# Designing a minibinder against a universal stress protein

A methionine sits at the heart of this site on a universal stress protein from the TACK group of archaea. It lies on a target strand that pairs with the first strand of our 76-residue binder, and its flexible, nonpolar side chain also meets the binder's first helix.

Target sequence: MISHILVPYDFTNFADLAFEKAIEIAKKFDSKLTLLTVLGSDTDTSGMSFSRAQEAHDEAESKAKEDLNKMKDSKKIEDIDISVKIIHHSSSIEGILSFAESNNVDLIVMGSHGRSGFKKLVLGSIASGIITKANCLVMIVKQPKKE

Starting binder: MSAEERRELWLRLLDAMARLMRRGRRPRPRAIILEVDEEEGVPVSVSYGADEIVELSDEELEELVEELEEALEESQ

The predicted pose of the binder on its target:
């Protein structure tokens, strides 16, 4: 039984596809769903005072949480328990894995970056790292390659 | 196999893998990979590692599901 689904979300079309599939799975299994955005790989606070760096992290967190809630609310999903979480970590892979372990996540559903021109599926670096290291089940959702 | 039948199979695959992992038994595939096409059925692949991705025929998908469900029954 899949009780808790984690969807890493970075505001890309790949993440949207993963979220839509995760909603389908959550409805089937009556799962809780967490949308997770990891900040810190894009935020540079080096050279700032401690209090100024804390303010920058708080502002980025508040903005990301607002954007995630707006995206979630725009889909008008009523029958699924969906939580929005923002964490800070310099490594997206380790942030996702640490959150999944600490929160008893049963399934990670995430997007990938497909590449044109080959028969083999090519995964982005975050997806590849999650498959290699995760202790829970992983599902990768990708769009077919464009012509 | 119909697109609906394939969907039910990969849902069964997902459930069987998750239940096995919850019982401390890691199935050989590490991940399920779905290609999403709005106009067609969903092809199913599995990953045995970041560089080892295998697209499953309908027969291979059925066999994998049955194998994992049998393993799940034995783990009880």
């Amino acid at each position: 039984m899949i009780s808790h689904i984690l969807v890493p979300y970075d505001f890309t079309n790949f993440a949207d596809l993963a979220f839509e599939k995760a909603i389908e799975i959550a409805k089937k299994f009556d799962s809780k769903l967490t949308l997770l955005t990891v900040l810190g790989s894009d935020t540079d606070t080096s050279g700032m005072s401690f209090s100024r760096a804390q303010e920058a992290h708080d502002e980025a967190e508040s903005k990301a949480k607002e954007d995630l809630n707006k995206m979630k609310d725009s889909k008008k999903i009523e029958d699924i328990d969906i939580s929005v979480k923002i964490i800070h970590h310099s490594s997206s892979i380790e942030g996702i894995l640490s959150f999944a372990e600490s929160n008893n996540v049963d399934l990670i559903v995430m997007g990938s970056h497909g590449r044109s021109g080959f028969k083999k599926l090519v995964l982005g670096s975050i997806a590849s790292g999650i498959i290699t290291k995760a202790n829970c089940l992983v599902m990768i959702v990708k769009q077919p390659k464009k012509e | 196999m119909s697109a609906e039948e394939r969907r039910e199979l990969w849902l069964r695959l997902l459930d069987a893998m998750a239940r096995l992992m919850r019982r401390g038994r890691r199935p050989r595939p590490r991940a399920i990979i779905l290609e999403v096409d709005e106009e067609e059925g969903v092809p199913v692949s599995v990953s045995y590692g970041a560089d080892e991705i295998v697209e499953l025929s309908d027969e291979e998908l059925e066999e994998l599901v049955e194998e994992l469900e049998e393993a799940l029954e034995e783990s009880q």

All structures here are computed, and every verdict on binding is a prediction drawn from a modelled interface, not a measurement. Each step makes one or two substitutions in the running best binder, and they are carried forward only if they improve on it.

## Step 1

What happens if we make Arg22Gln in the first helix and Val36Pro in the first strand?

Result: The design is predicted to bind more tightly and becomes the running best. Gln22 gives up arginine's salt bridge to target Asp106, but keeps the hydrogen bond to the backbone of target Met1 and now rests against that residue. Proline has no amide hydrogen to donate, and position 36 trades its backbone bond to target Lys142 for contact with target Leu17, Val141 and Pro144. That packing may outweigh the lost bonds, though neither substitution is tested alone.

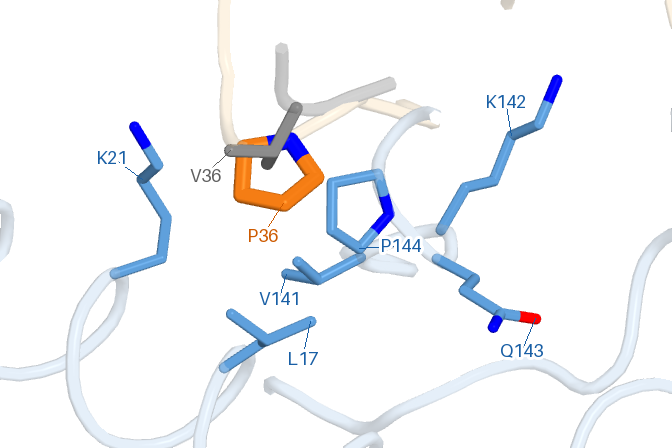
Val36Pro, with the old side chain gray, the new one orange, and target residues including Leu17, Val141, Lys142 and Pro144 blue. Only one of the repeated predictions is pictured each time, with dashes for its possible hydrogen bonds; the text goes by what most predictions agree on, which may be fewer bonds.

## Step 2

What does a proline do in a loop, as Ala50Pro?

Result: Predicted binding is about the same, so alanine stays. Either residue touches target Ser128, and the rigid ring finds no additional partner.

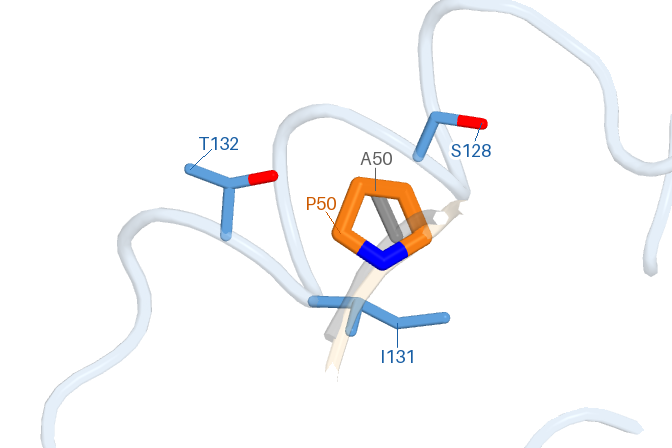
Ala50Pro beside target Ser128, Ile131 and Thr132.

## Step 3

Does it matter if Glu8Gln removes a charge from the first helix?

Result: It is expected neither to help nor to hurt. Both side chains only graze target Lys28, so there is probably little attraction to lose.

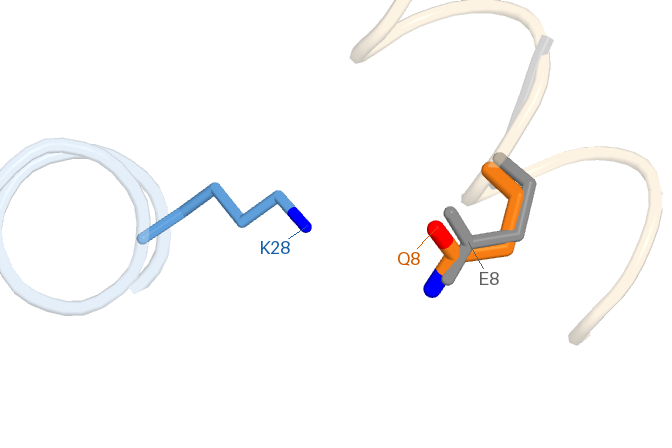
Glu8Gln near target Lys28.

## Step 4

How does the binder fare with Leu14Lys in the helix and Ala50Tyr in the loop?

Result: It is predicted to bind far more weakly. Leu14 nestles among target Ile2, Ile25 and Leu107, whereas lysine leaves them for target Met139. Binder Arg7 also loses its salt bridge to target Glu24, while Tyr50 replaces packing against target Ser128 with a backbone hydrogen bond. A charge in a greasy patch is a plausible cause, but the tyrosine may share the blame.

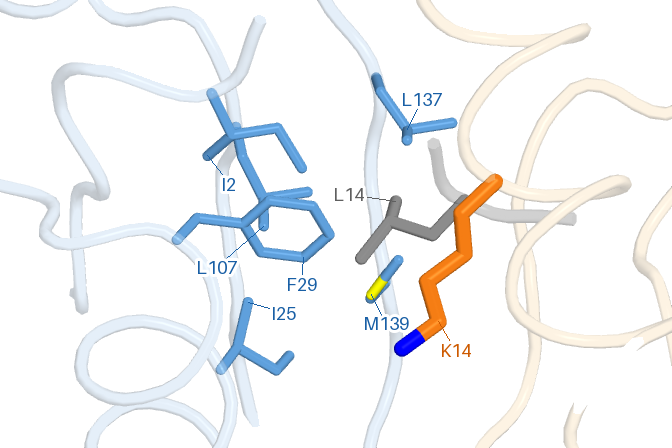
Leu14Lys among target Ile2, Ile25, Phe29, Leu107, Leu137 and Met139.

## Step 5

What would you expect from Arg19His in the helix with Ala31Gly in the first strand?

Result: The pair is expected to hurt. Position 19 hardly reaches target Met1 either way. Ala31, however, fits its methyl against target Ile131 and Val138, and glycine merely brushes the latter. Lost packing and a more flexible strand seem the likelier explanation.

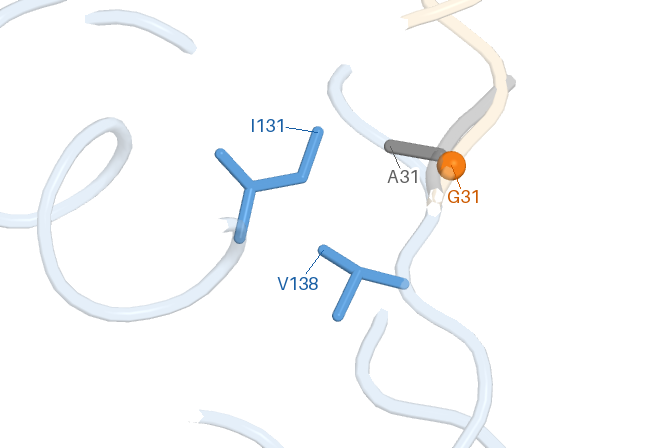
Ala31Gly opposite target Ile131 and Val138.

## Step 6

Suppose we change two helix neighbours, with Leu14Ile and Asp15Met. What follows?

Result: This variant is predicted to bind more weakly. Ile14 keeps target Ile2 and Ile25 and exchanges Leu107 for Phe29, Leu137 and Met139. Met15 retains aspartate's contact with target Phe29 and adds Met1. Elsewhere, binder Ile32 loses target Met139. With so much new packing, the contacts do not readily explain the decline.

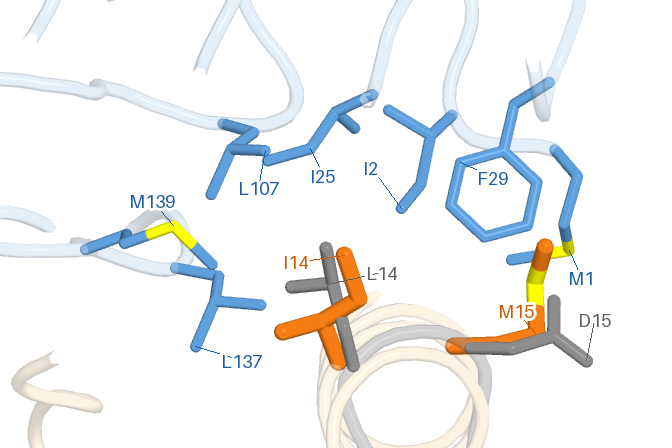
Leu14Ile and Asp15Met with target residues including Met1, Ile2, Ile25, Phe29 and Leu107.

## Step 7

What if Gly49Ile adds a side chain to the second strand?

Result: It is expected to hurt greatly. Glycine scarcely meets target Ile131, and isoleucine presses against it. Although some contacts appear elsewhere, binder Ile32, Pro36 and Ala50 lose target Met139, Leu17 and Ser128, respectively. The added bulk may shift the binder out of its fit.

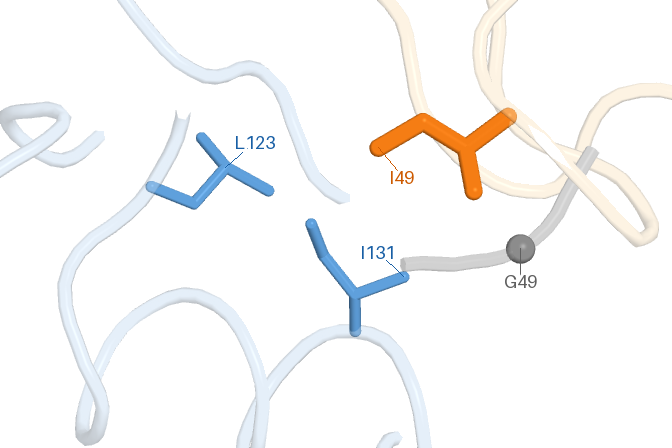
Gly49Ile near target Leu123 and Ile131, with the old binder laid onto the new pose.

## Step 8

How about an aromatic ring on the helix, through Arg19Trp?

Result: Predicted binding hardly moves. Tryptophan leans on target Met1, which arginine only skims, and binder Glu55 gains a salt bridge to target Lys145. These contacts near the target's chain ends may be too peripheral to matter.

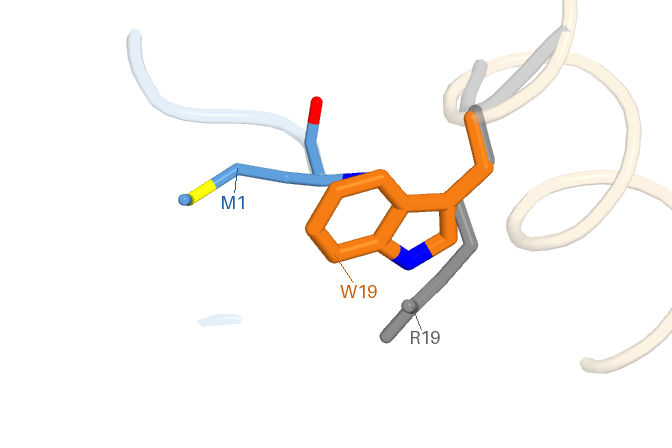
Arg19Trp beside target Met1.

## Step 9

And what does a ring do in the first strand, as Leu34Phe?

Result: The design is predicted to bind much more weakly. Leu34 touches both Lys21 and Met139 of the target. Phenylalanine keeps the former, along with the backbone bonds to target Ile140 and Lys142, but loses the methionine, and binder Trp10 parts from target Ile25. The broad, flat ring probably fits this space poorly.

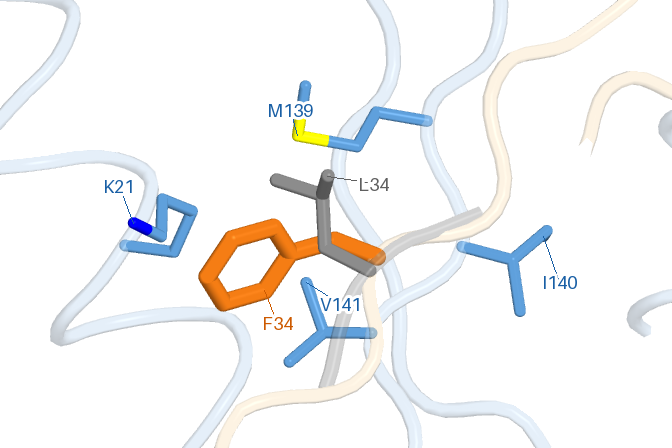
Leu34Phe with target Lys21, Met139, Ile140 and Val141.

## Step 10

What comes of making a helix position nonpolar with Glu8Ile?

Result: No real change is predicted. Glutamate's faint contact with target Lys28 goes, and isoleucine finds no lasting partner. As in step 3, this position appears to contribute little.

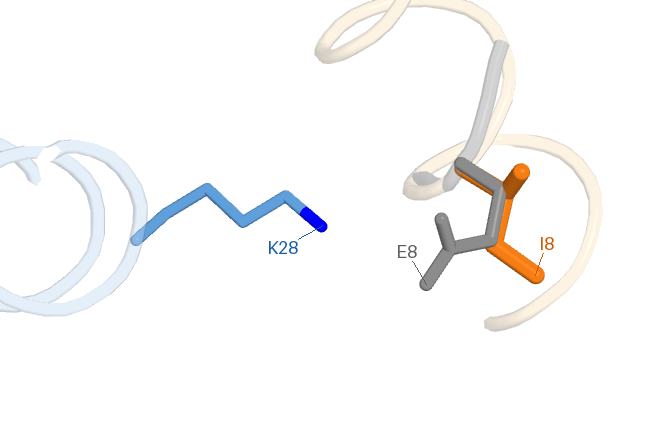
Glu8Ile near target Lys28.

## Step 11

Where do Ile32Leu and Ile33Asn, side by side in the first strand, take us?

Result: Together they are expected to hurt badly. Position 32 keeps its backbone bonds to target Val138 and Ile140 and its contact with Met139, and position 33 still touches target Ile140 and Lys142. Binder Leu34 loses target Lys21, but the contacts otherwise explain little. Isoleucine's branching near the backbone favors strands, so replacing both may loosen this one.

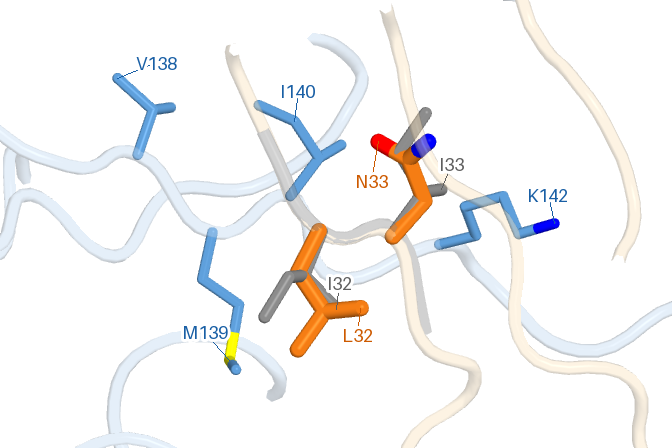
Ile32Leu and Ile33Asn along target Val138, Met139, Ile140 and Lys142.

## Step 12

What is your guess for Pro43Arg, in the second strand?

Result: The variant is predicted to bind more tightly, so Arg43 joins Gln22 and Pro36 in the running best. Neither proline nor arginine at 43 holds a contact with the target, and binder Pro36 actually loses target Leu17 and Val141, so the contacts do not explain the gain. Perhaps removing a proline lets the binder's own sheet form better.

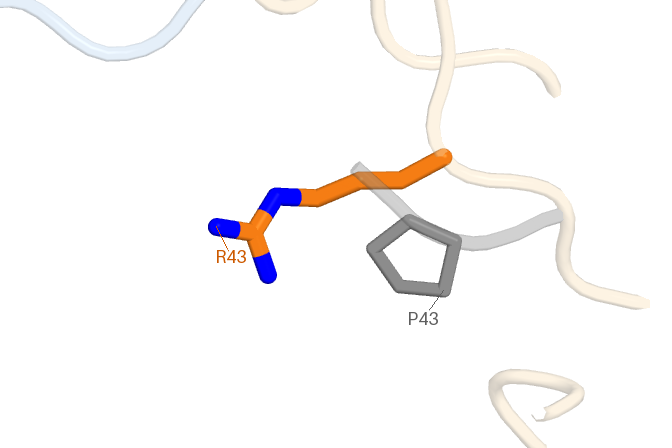
Pro43Arg, with no target residue close enough to draw.

## Step 13

What happens when Ala31Leu and Ser47Thr enlarge two strand residues?

Result: This design is predicted to bind far more weakly. Leu31 adds target Ile140 to alanine's partners, Ile131 and Val138, but Thr47 loses serine's contact with target Ile131. Binder Ala50 and Ile53 also leave target Ser128 and Leu123. As in step 7, bulk near target Ile131 may pry the surfaces apart, though either substitution could be responsible.

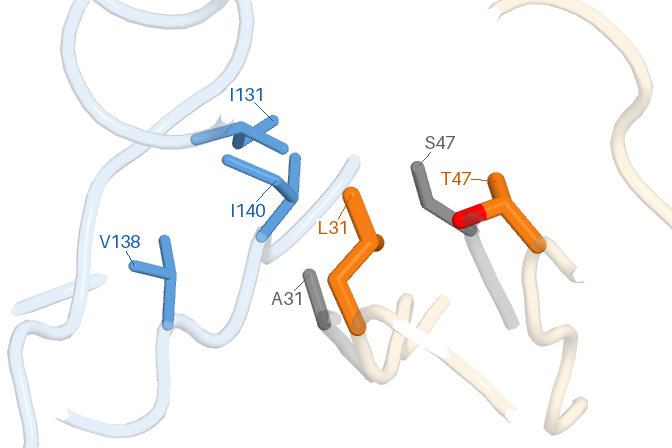
Ala31Leu and Ser47Thr with target Ile131, Val138 and Ile140.

## Step 14

What if we shorten a first-strand side chain with Leu34Ala?

Result: The substitution is expected to hurt severely. The backbone bonds to target Ile140 and Lys142 survive, but alanine reaches neither Lys21 nor Met139 of the target, and binder Ile32 loses that methionine too. Taken with step 9, this suggests a space matched to leucine's size and shape.

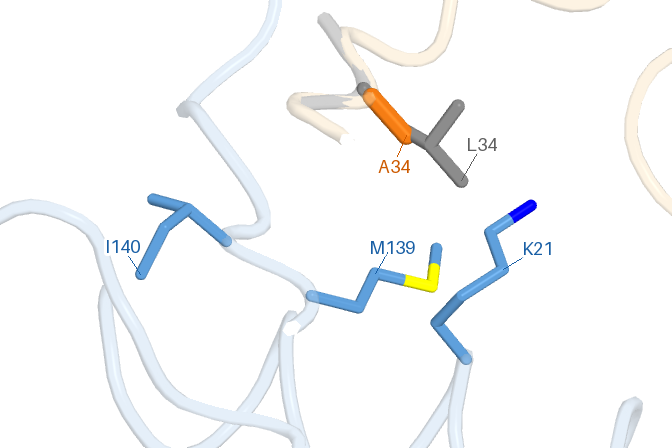
Leu34Ala facing target Lys21, Met139 and Ile140.

## Step 15

How does the helix respond to the smaller, more polar residue of Leu14Thr?

Result: Predicted binding stays about level, and leucine remains. Threonine gives up target Ile2, Ile25 and Leu107 and touches target Met139 instead. Lysine makes the same exchange in step 4, so those lost contacts alone are unlikely to explain that large decline.

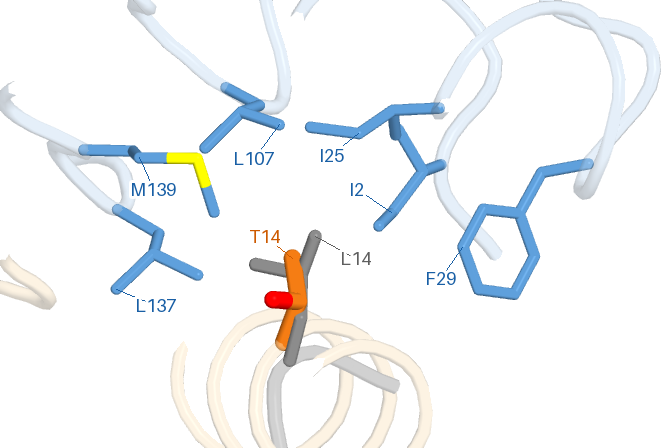
Leu14Thr amid target residues including Ile2, Ile25, Leu107 and Met139.

## Step 16

What do Ala18Val and Met21Lys do further along the helix?

Result: The pair is expected to make little difference. Val18 keeps target Ile2 and adds Leu137. The binder's new Lys21 lets go of that same leucine, stays against target Cys136 and hydrogen-bonds to the backbone of target Asn135. Gains and losses may cancel.

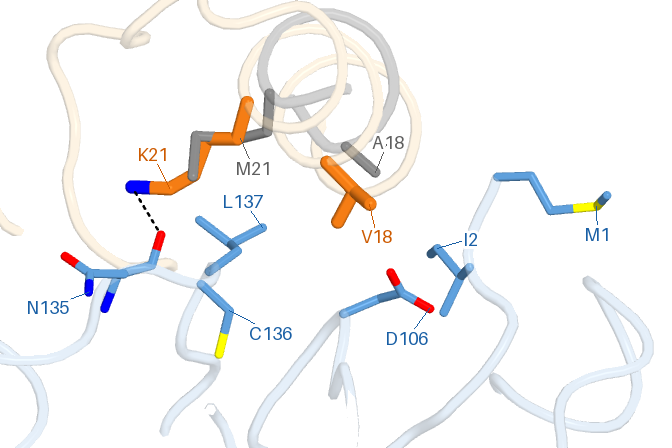
Met21Lys and Ala18Val with target residues including Ile2, Asn135, Cys136 and Leu137.

## Step 17

What about a negative charge on the helix, from Ala18Glu?

Result: The design is predicted to bind about as tightly as the running best. Glutamate keeps alanine's contact with target Ile2 and reaches Met1, but lies near the negative target Asp106. Repulsion may offset the extra packing.

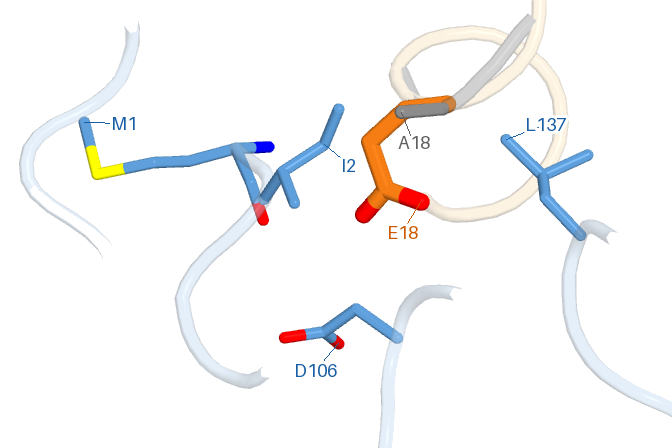
Ala18Glu near target Met1, Ile2, Asp106 and Leu137.

## Step 18

How do Arg26Thr in a loop and Leu34Glu in the first strand play out?

Result: They are expected to hurt a great deal. Arg26 hydrogen-bonds to the backbone of target Ala134 and Asn135, while threonine makes no stable contact. Glu34 keeps leucine's partners and adds a salt bridge to target Lys21, yet binder Ile32 loses target Met139. Burying a carboxylate may cost more than the bridge returns, and the lost loop bonds may also contribute.

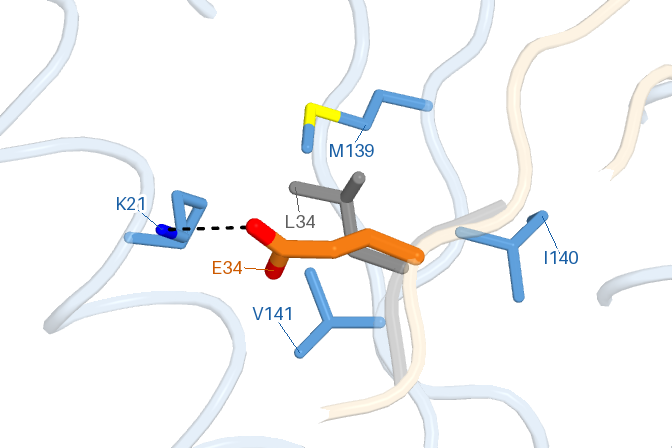
Leu34Glu with target Lys21, Met139, Ile140 and Val141.

## What this target wants

The overall best is the design from step 12. It carries Arg22Gln, Val36Pro and Pro43Arg, and is predicted to bind far more tightly than the start.

Final binder: MSAEERRELWLRLLDAMARLMQRGRRPRPRAIILEPDEEEGVRVSVSYGADEIVELSDEELEELVEELEEALEESQ

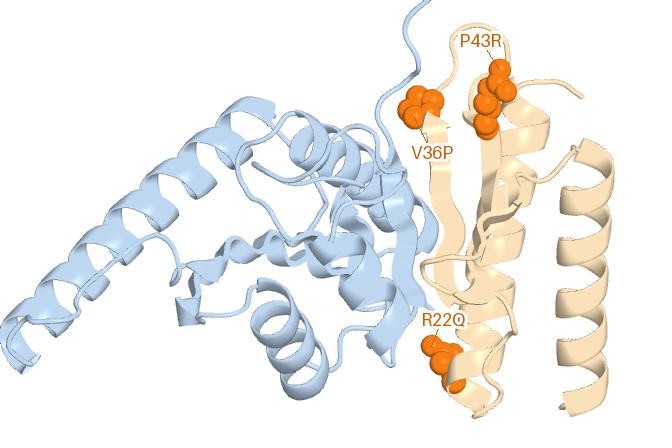
The whole final complex, with the target pale blue, the binder pale orange and the side chains that differ from the start as orange spheres.

The predictions favor a binder strand whose positions 32 and 34 pair with the backbone of target Val138, Ile140 and Lys142. The clearest preference is for leucine at 34, against target Lys21 and Met139, where both a larger and a smaller side chain do much worse. Paired substitutions also suggest keeping isoleucines at 32 and 33, and arginine at 26. Around target Ile131, small binder residues are favored: glycine at 49 and, less certainly, alanine at 31 and serine at 47.

The binder's helix covers the neighbouring nonpolar patch with Trp10, Leu14, Met17 and Met21, while its Arg7 pairs with target Glu24. It appears more forgiving, tolerating the tested single substitutions at 8, 14, 18 and 19. The predictions also favor Gln22 with Pro36, and arginine over proline at 43, away from the interface.

They argue against adding bulk near target Ile131, resizing binder Leu34 and, more tentatively, placing a charge at binder position 14 or 34.